# Fitting a minibinder to a DUF1488 domain

This site on a DUF1488 domain-containing protein from Burkholderiaceae mixes aromatic and aliphatic side chains with charged and polar ones. A binder has to cover the greasy parts without stranding polar groups that were comfortable in water. Here a 73-residue minibinder takes that on, with each variant built from the best design so far, the parent sequence. Every structure and effect described comes from computational prediction rather than measurement.

Target sequence: MQIMFPNEAPEYSGPDLTLAFPAMIDGERVECTITAAALEDHFGAASPRAEDMLNAFDHHRDRIEACARRLLSETRAQCLVLRSGYVRFVQAHGNAS

Starting binder: QPLSEREAFAALRRAARRRDADAVLEILRRLRRRSPHSPFLRDAYEAVERGPSPEVFRSLADALESFPPAFLQ

Predicted complex (target, then binder):
């Protein structure tokens, strides 16, 4: 399974308090999302405001994509929601593959 | 009758929430037979086996919230 992340601007959702960003899995486009809670807890977002979430994502995109890659590999989901609990688990209990 | 992967992950989440170390380890063992190279299942098994504390169970249960209920349809 080959996972690639296009370098596209993420999309903010106010109703969901998420950022959406694309992944390509074996040539098929999959929507990934990350919650405001995950961005605040682990990636330095000052608030769930769009500008703060986008700044956090921009500064930590590589780390966010690494977590998303791990979860996509585990679940093979067509869509993914990266929540604070999974990021925390990887940081606390994850070993290098 | 063997559980589907979806049912096993749901059972895993429930066992972690009730802090049932024996159930968690058994479910993880079964899942690892299906996915022997999964870093998540390995890390979860080792964390519970090394120290089945309330914090480890909560961490596992919280992490499982990112797994979709039916991620292999």
């Amino acid at each position: 399974m080959q996972i690639m992340f296009p370098n596209e601007a993420p999309e903010y959702s106010g109703p969901d308090l998420t950022l959406a960003f694309p992944a390509m899995i074996d040539g098929e486009r999959v929507e990934c999302t990350i919650t405001a809670a995950a961005l605040e807890d682990h990636f330095g977002a000052a608030s769930p405001r769009a500008e703060d979430m986008l700044n956090a994502f921009d500064h930590h995109r590589d780390r966010i994509e690494a977590c998303a890659r791990r979860l996509l590999s585990e679940t093979r989901a067509q869509c993914l929601v990266l929540r604070s609990g999974y990021v925390r688990f990887v940081q606390a209990h994850g070993n290098a593959s | 009758q063997p559980l589907s992967e979806r049912e096993a992950f749901a059972a895993l989440r429930r066992a972690a929430r009730r802090r049932d170390a024996d159930a968690v380890l058994e479910i993880l063992r079964r899942l690892r037979r299906r996915s022997p190279h999964s870093p998540f299942l390995r890390d979860a098994y080792e964390a519970v086996e090394r120290g089945p504390s309330p914090e480890v169970f909560r961490s596992l249960a919280d992490a499982l919230e990112s797994f979709p209920p039916a991620f292999l349809q």

## Helices 3 and 4 and their neighboring loops

The first variant combines D62E, A63R and E65A. Binder Ala63 rests against target Tyr86 and Phe89, while Asp62 grazes the surface around Gly85 and Glu65 grazes Arg83. So here's the deal: it is predicted to bind far worse. No reliable bound structure emerges. Arginine may be too long and charged for alanine's spot against the rings, though the other changes could contribute.

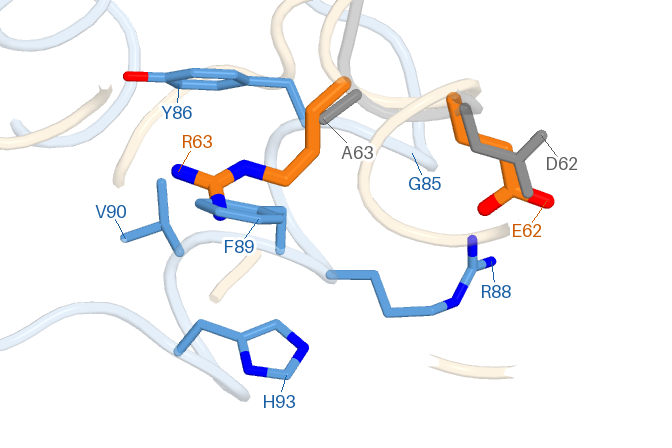
A63R and D62E overlaid on the parent pose near target Tyr86, Arg88 and Phe89, with old side chains gray, new ones orange and target residues blue. Only one of the repeated predictions is pictured each time, with dashes for its possible hydrogen bonds; the text goes by what most predictions agree on, which may be fewer bonds.

Next come S38G, F40W and F71I. Binder Ser38 hydrogen-bonds to target Glu74, Phe40 lies against Glu74, Tyr86 and Phe89, and Phe71 leans on Thr75. Modelled binding is greatly diminished, and the binder's placement becomes uncertain. Glycine removes a hydrogen-bonding hydroxyl and tryptophan needs more room, so either could be responsible.

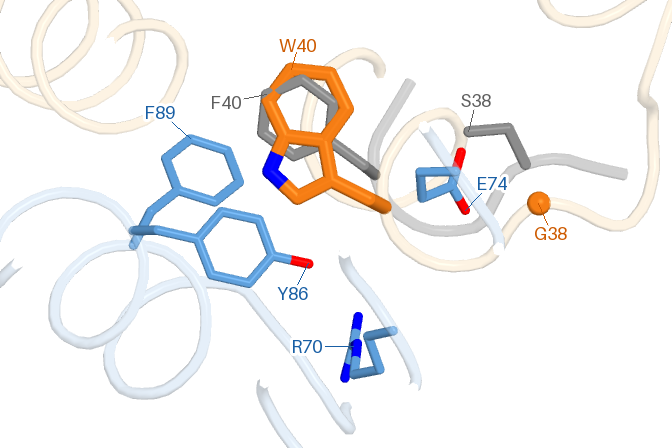
F40W and S38G near target Arg70, Glu74, Tyr86 and Phe89.

S38R, A63G and L72K replace the binder's serine at target Glu74, its alanine on Tyr86 and Phe89, and a leucine with no consistent contact. This binder is likely much looser than the parent sequence, with no convincing docked arrangement. Arginine complements glutamate in charge but may not fit here, and glycine both removes a packing methyl and tends to weaken helices.

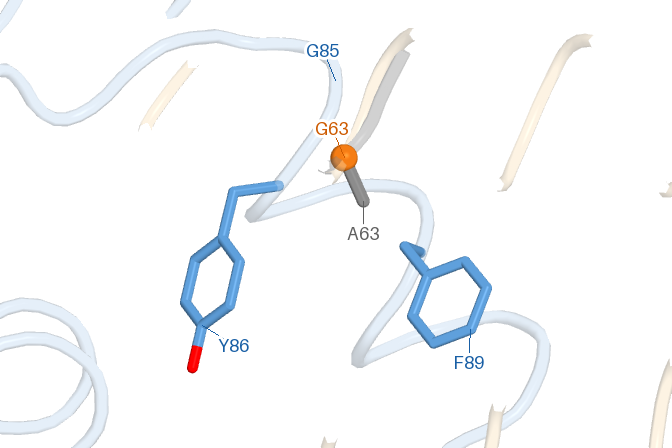
A63G beside target Gly85, Tyr86 and Phe89.

Now take E46P, A47M and L60E. Binder Ala47 sits against target His93, while Glu46 brushes Asn95 and Leu60 brushes Phe89. The prediction is far worse binding, without a dependable complex to inspect. Proline can disrupt a helix, methionine adds bulk, and glutamate brings charge to a nonpolar neighbor, so there are several suspects.

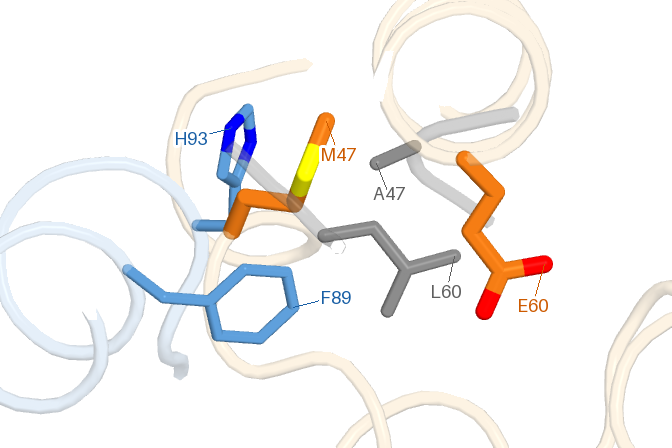
A47M and L60E overlaid on the parent pose near target Phe89 and His93.

Here F40Y, E65Y and P68G are examined. Binder Phe40 meets the target's aromatic patch, Glu65 just reaches Arg83, and Pro68 rests on Thr75. Computed binding falls sharply, and the model cannot place the binder with confidence. Tyrosine's hydroxyl may be unwelcome at position 40, or glycine may loosen a loop that proline keeps stiff.

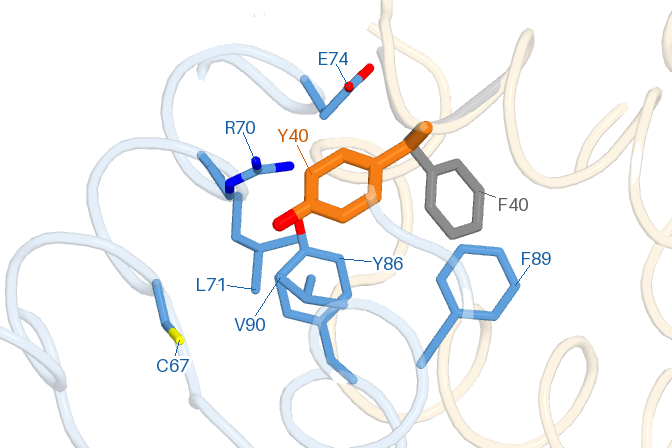
F40Y overlaid on the parent pose among target Leu71, Glu74, Tyr86, Phe89 and Val90.

## Around target Arg70, Glu74 and His93

The next variant carries E5R, P39E and F71Y. Binder Glu5 has no regular target contact, Pro39 skims Arg70, Glu74 and Ser97, and Phe71 lies on Thr75. This binder is likely tighter, and it becomes the parent sequence. Glu39 forms a salt bridge with target Arg70, Tyr71 stays on Thr75, and Arg5 makes no lasting contact. The new charge pair is the most obvious explanation, though this variant cannot separate the changes.

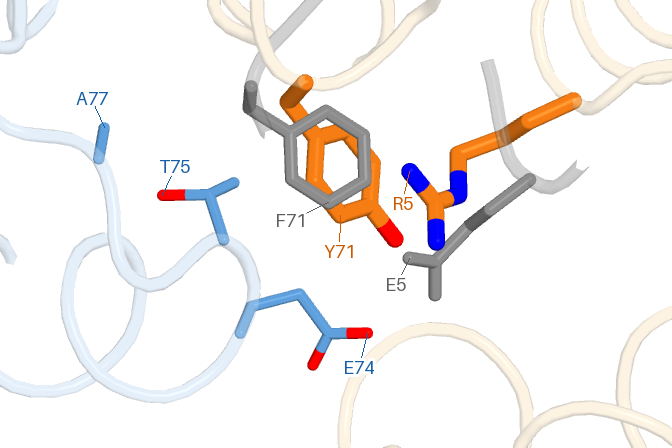
F71Y and E5R, with target Glu74, Thr75 and Ala77 drawn.

A47H alone replaces the binder alanine that touches target His93. It is predicted to bind far worse. The new histidine still contacts His93 and even hydrogen-bonds to it, so the contacts don't explain the loss. Perhaps this spot suits only a small, nonpolar side chain.

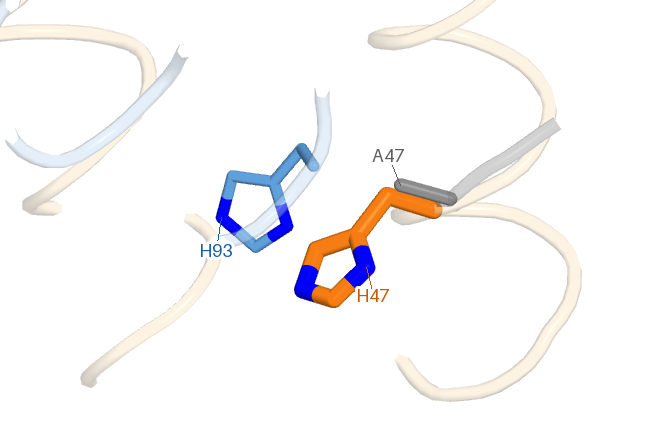
A47H next to target His93.

E39H, F40K and A47S alter the binder's salt bridge to target Arg70, its ring against Tyr86 and Phe89, and its methyl on His93. Expected binding is severely reduced, and no trustworthy pose remains. Histidine cannot supply glutamate's negative charge, while lysine and serine put polar groups where nonpolar ones sat. Any of these could hurt.

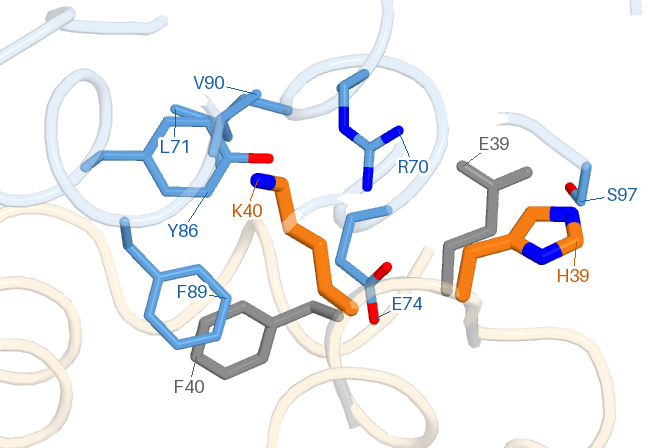
F40K and E39H overlaid on the parent pose near target Arg70, Glu74, Tyr86 and Phe89.

F40A, on its own, removes the binder ring that lies against target Glu74, Tyr86 and Phe89. The result is likely a much looser binder, with no clear binding mode. Alanine can still offer the backbone hydrogen bond that Phe40 makes to Glu74, so the ring itself appears to matter, probably by filling space and burying nonpolar surface.

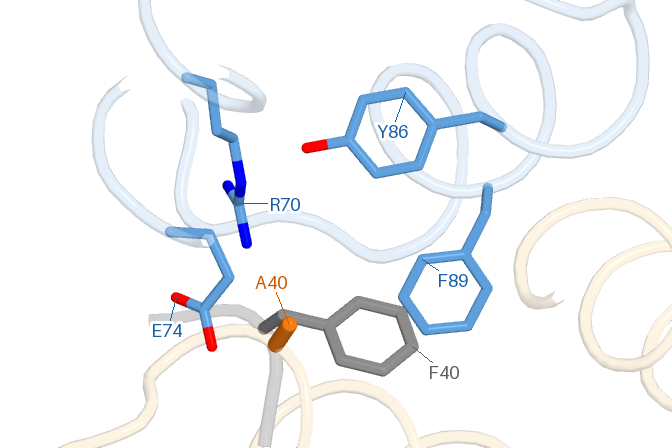
F40A facing target Arg70, Glu74, Tyr86 and Phe89.

Y71F restores the binder's original residue where Tyr71 leans on target Thr75. So here's the deal with this one: predicted binding is about the same, and the parent sequence keeps its tyrosine. Phe71 lies against Glu74 and Thr75. The hydroxyl seems dispensable at this stage, which points to P39E, or possibly E5R, as the source of the earlier gain.

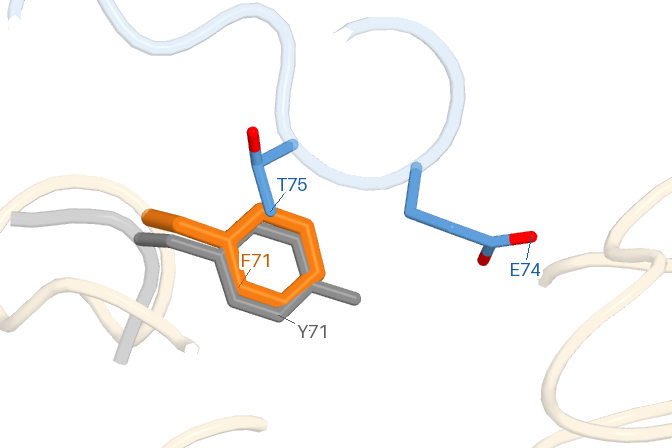
Y71F beside target Glu74 and Thr75.

Here R42Q, D43Q and S66Y are examined. Binder Arg42 sits near the like-charged target Arg70, while Asp43 now forms a salt bridge with Arg70 and hydrogen-bonds to the Asn95 backbone. Binder Ser66 touches Tyr86 and bonds to the Arg83 backbone. Modelled binding is greatly diminished, leaving the pose unresolved. Any relief of repulsion may be outweighed by losing aspartate's charge or crowding serine's spot.

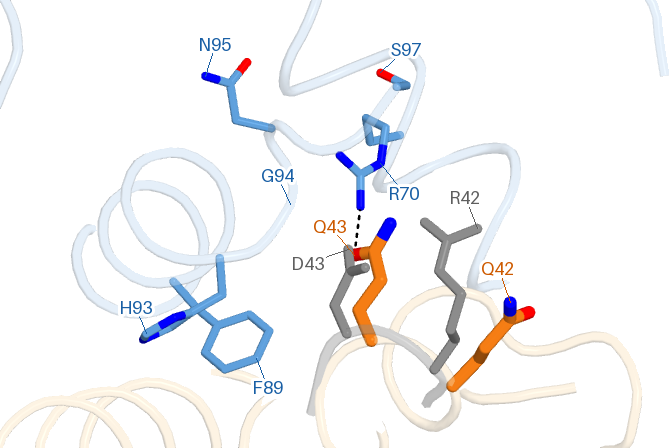
D43Q and R42Q near target Arg70, Phe89, His93 and Asn95.

## Target Phe89 and the polar contacts nearby

I27T, L60F and A61I come together. Binder Leu60 only grazes target Phe89, and Ile27 and Ala61 have no persistent target contact. This variant is likely tighter than the parent sequence, and all three changes carry forward. Phe60 now packs against Phe89, while Thr27 and Ile61 remain out of contact. A larger nonpolar side chain plausibly closes a gap, although the other changes might help by adjusting the binder's fold.

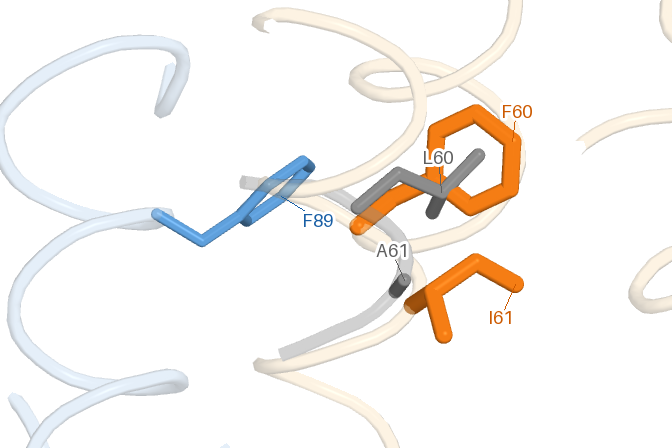
L60F and A61I with target Phe89.

Next are E39D, R42Y and D43N. Binder Glu39 and Asp43 both pair with target Arg70, and Arg42 hydrogen-bonds to the Asn95 backbone. The variant is predicted to bind far worse. Both salt bridges disappear, although Asn43 keeps its packing and Tyr42 touches target Ala96. Binder Phe60 also loses Phe89, and Tyr71 loses Glu74. Aspartate may be too short at 39 and asparagine is uncharged, suggesting that Arg70 needs both charge and reach from its partners.

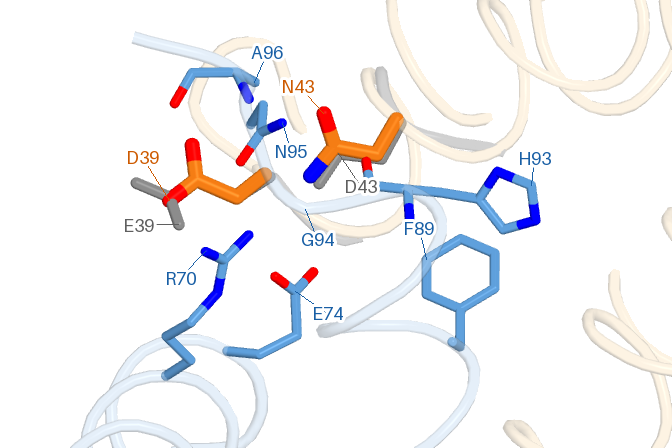
D43N and E39D near target Arg70, Glu74, His93 and Asn95.

S38Y is examined alone, replacing the binder serine that hydrogen-bonds to target Glu74. Computed binding drops steeply, and no credible complex forms. Tyrosine also has a hydroxyl, but at the end of a large ring. The position seems to need a short hydrogen-bond donor, which would also fit the glycine and arginine variants.

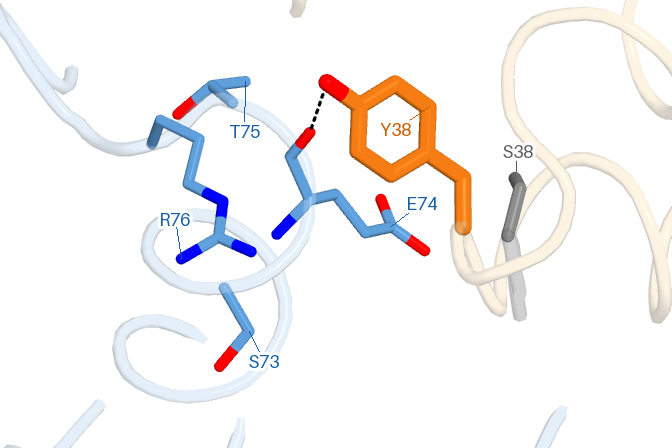
S38Y beside target Ser73, Glu74, Thr75 and Arg76.

Then come E46T, E65D and S66K. Binder Glu46 now hydrogen-bonds to target Asn95, the Glu65 backbone bonds to Arg83, and Ser66 bonds to the backbone of Val81 and Arg83. This binder is likely far looser, and its docking is uncertain. Lysine, like tyrosine earlier, may be too large for serine's close approach to the target backbone, but neither change is tested alone.

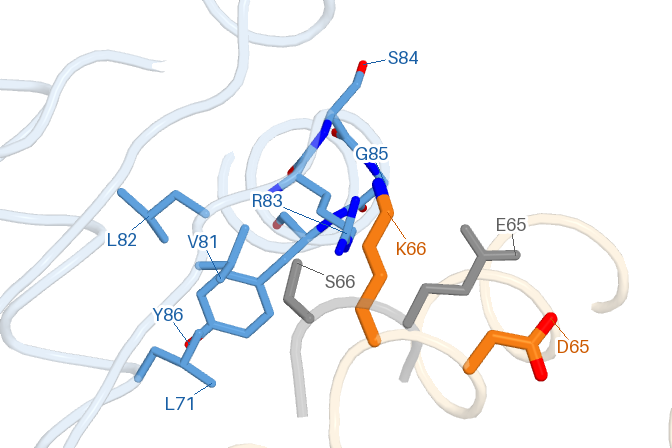
S66K and E65D overlaid on the parent pose near target Val81, Arg83 and Tyr86.

## The binder's C-terminal loop and helix 1

R42A, D62N and F67Y are next. Binder Arg42 bonds to the target's Asn95 backbone, Asp62 skims Gly85, and Phe67 nestles among Leu71, Glu74, Thr75 and Tyr86. The prediction is far worse binding. Tyr67 keeps that packing and adds a hydrogen bond to Glu74, Asn62 remains peripheral, and Ala42 loses contact. Binder Glu39 loses its backbone bond to Glu74, and Phe40 stops packing there. The new hydroxyl may disturb Glu74's other partners, or Arg42 may be missed.

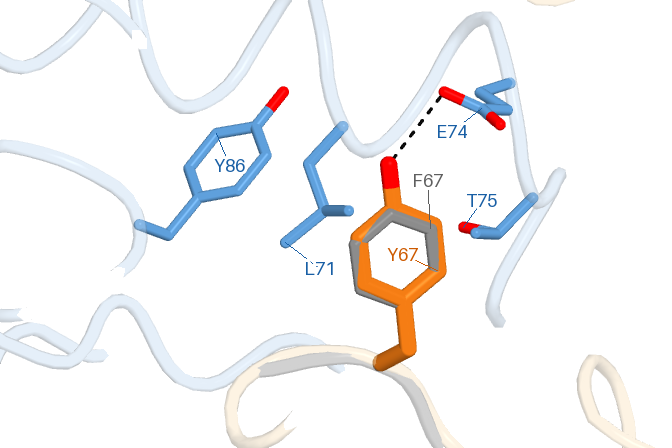
F67Y among target Leu71, Glu74, Thr75 and Tyr86.

Here D43S, F67M and Y71L are examined. Binder Asp43 pairs with target Arg70, Phe67 covers the patch around Tyr86, and Tyr71 contacts Glu74 and Thr75. Expected binding is greatly diminished, with no well-defined pose. Removing a charge and two rings together probably costs both electrostatic attraction and packing.

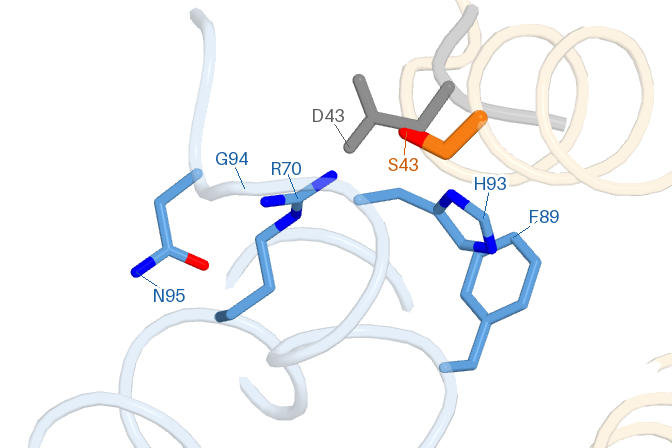
D43S near target Arg70, Phe89, His93 and Asn95.

F9Y changes a phenylalanine in binder helix 1 that makes no sustained target contact. This binder is likely tighter, and the change is kept. Tyr9 makes no steady contact either. Elsewhere, binder Tyr71 gains a hydrogen bond to the target's Glu74 backbone, while Ser66 loses its bond to Val81. That exchange doesn't clearly explain the gain, which may be an indirect effect of the fold.

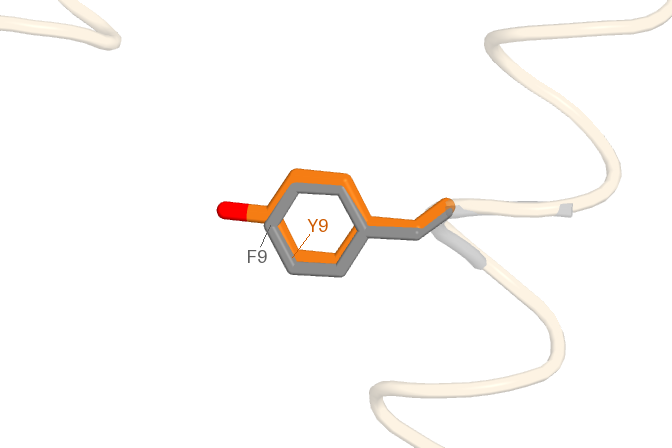
F9Y, with no target residue close enough to be drawn.

## The whole interface

The best design overall carries E5R, F9Y, I27T, P39E, L60F, A61I and F71Y. It has a confidently modelled interface and is predicted to bind far better than the starting binder.

Final binder: QPLSRREAYAALRRAARRRDADAVLETLRRLRRRSPHSEFLRDAYEAVERGPSPEVFRSFIDALESFPPAYLQ

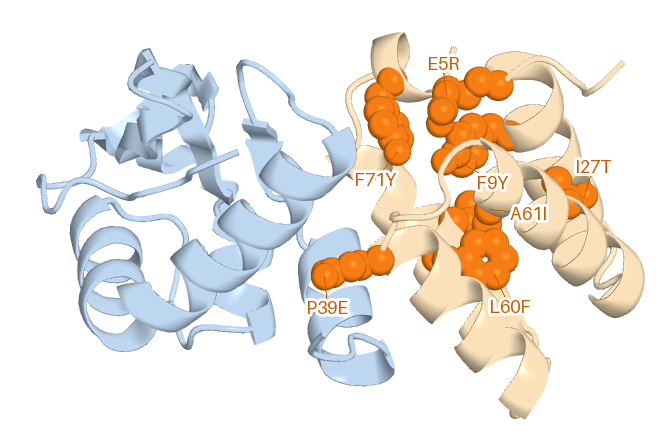
The final complex, with the target pale blue, the binder pale orange and side chains that differ from the start as orange spheres.

The predictions favor nonpolar cover for the target's Tyr86 and Phe89. Binder Phe40 has the firmest support, with Phe60, Phe67 and a small Ala63 backed by variants with several changes. At binder position 71, either phenylalanine or tyrosine appears to serve against target Thr75.

Around that core, they favor binder Glu39 and Asp43 as acidic partners for target Arg70, a short Ser38 for Glu74, and Ala47 against His93. More tentatively, they favor a compact Ser66 beside the target's Arg83 backbone.

They disfavor removing the ring at binder position 40, adding bulk at 38 or 47 and, less certainly, shortening or neutralizing the acids facing Arg70. An extra hydrogen bond is no guarantee of progress, since the variants with His47 and Tyr67 each form one and still lose much of their predicted binding.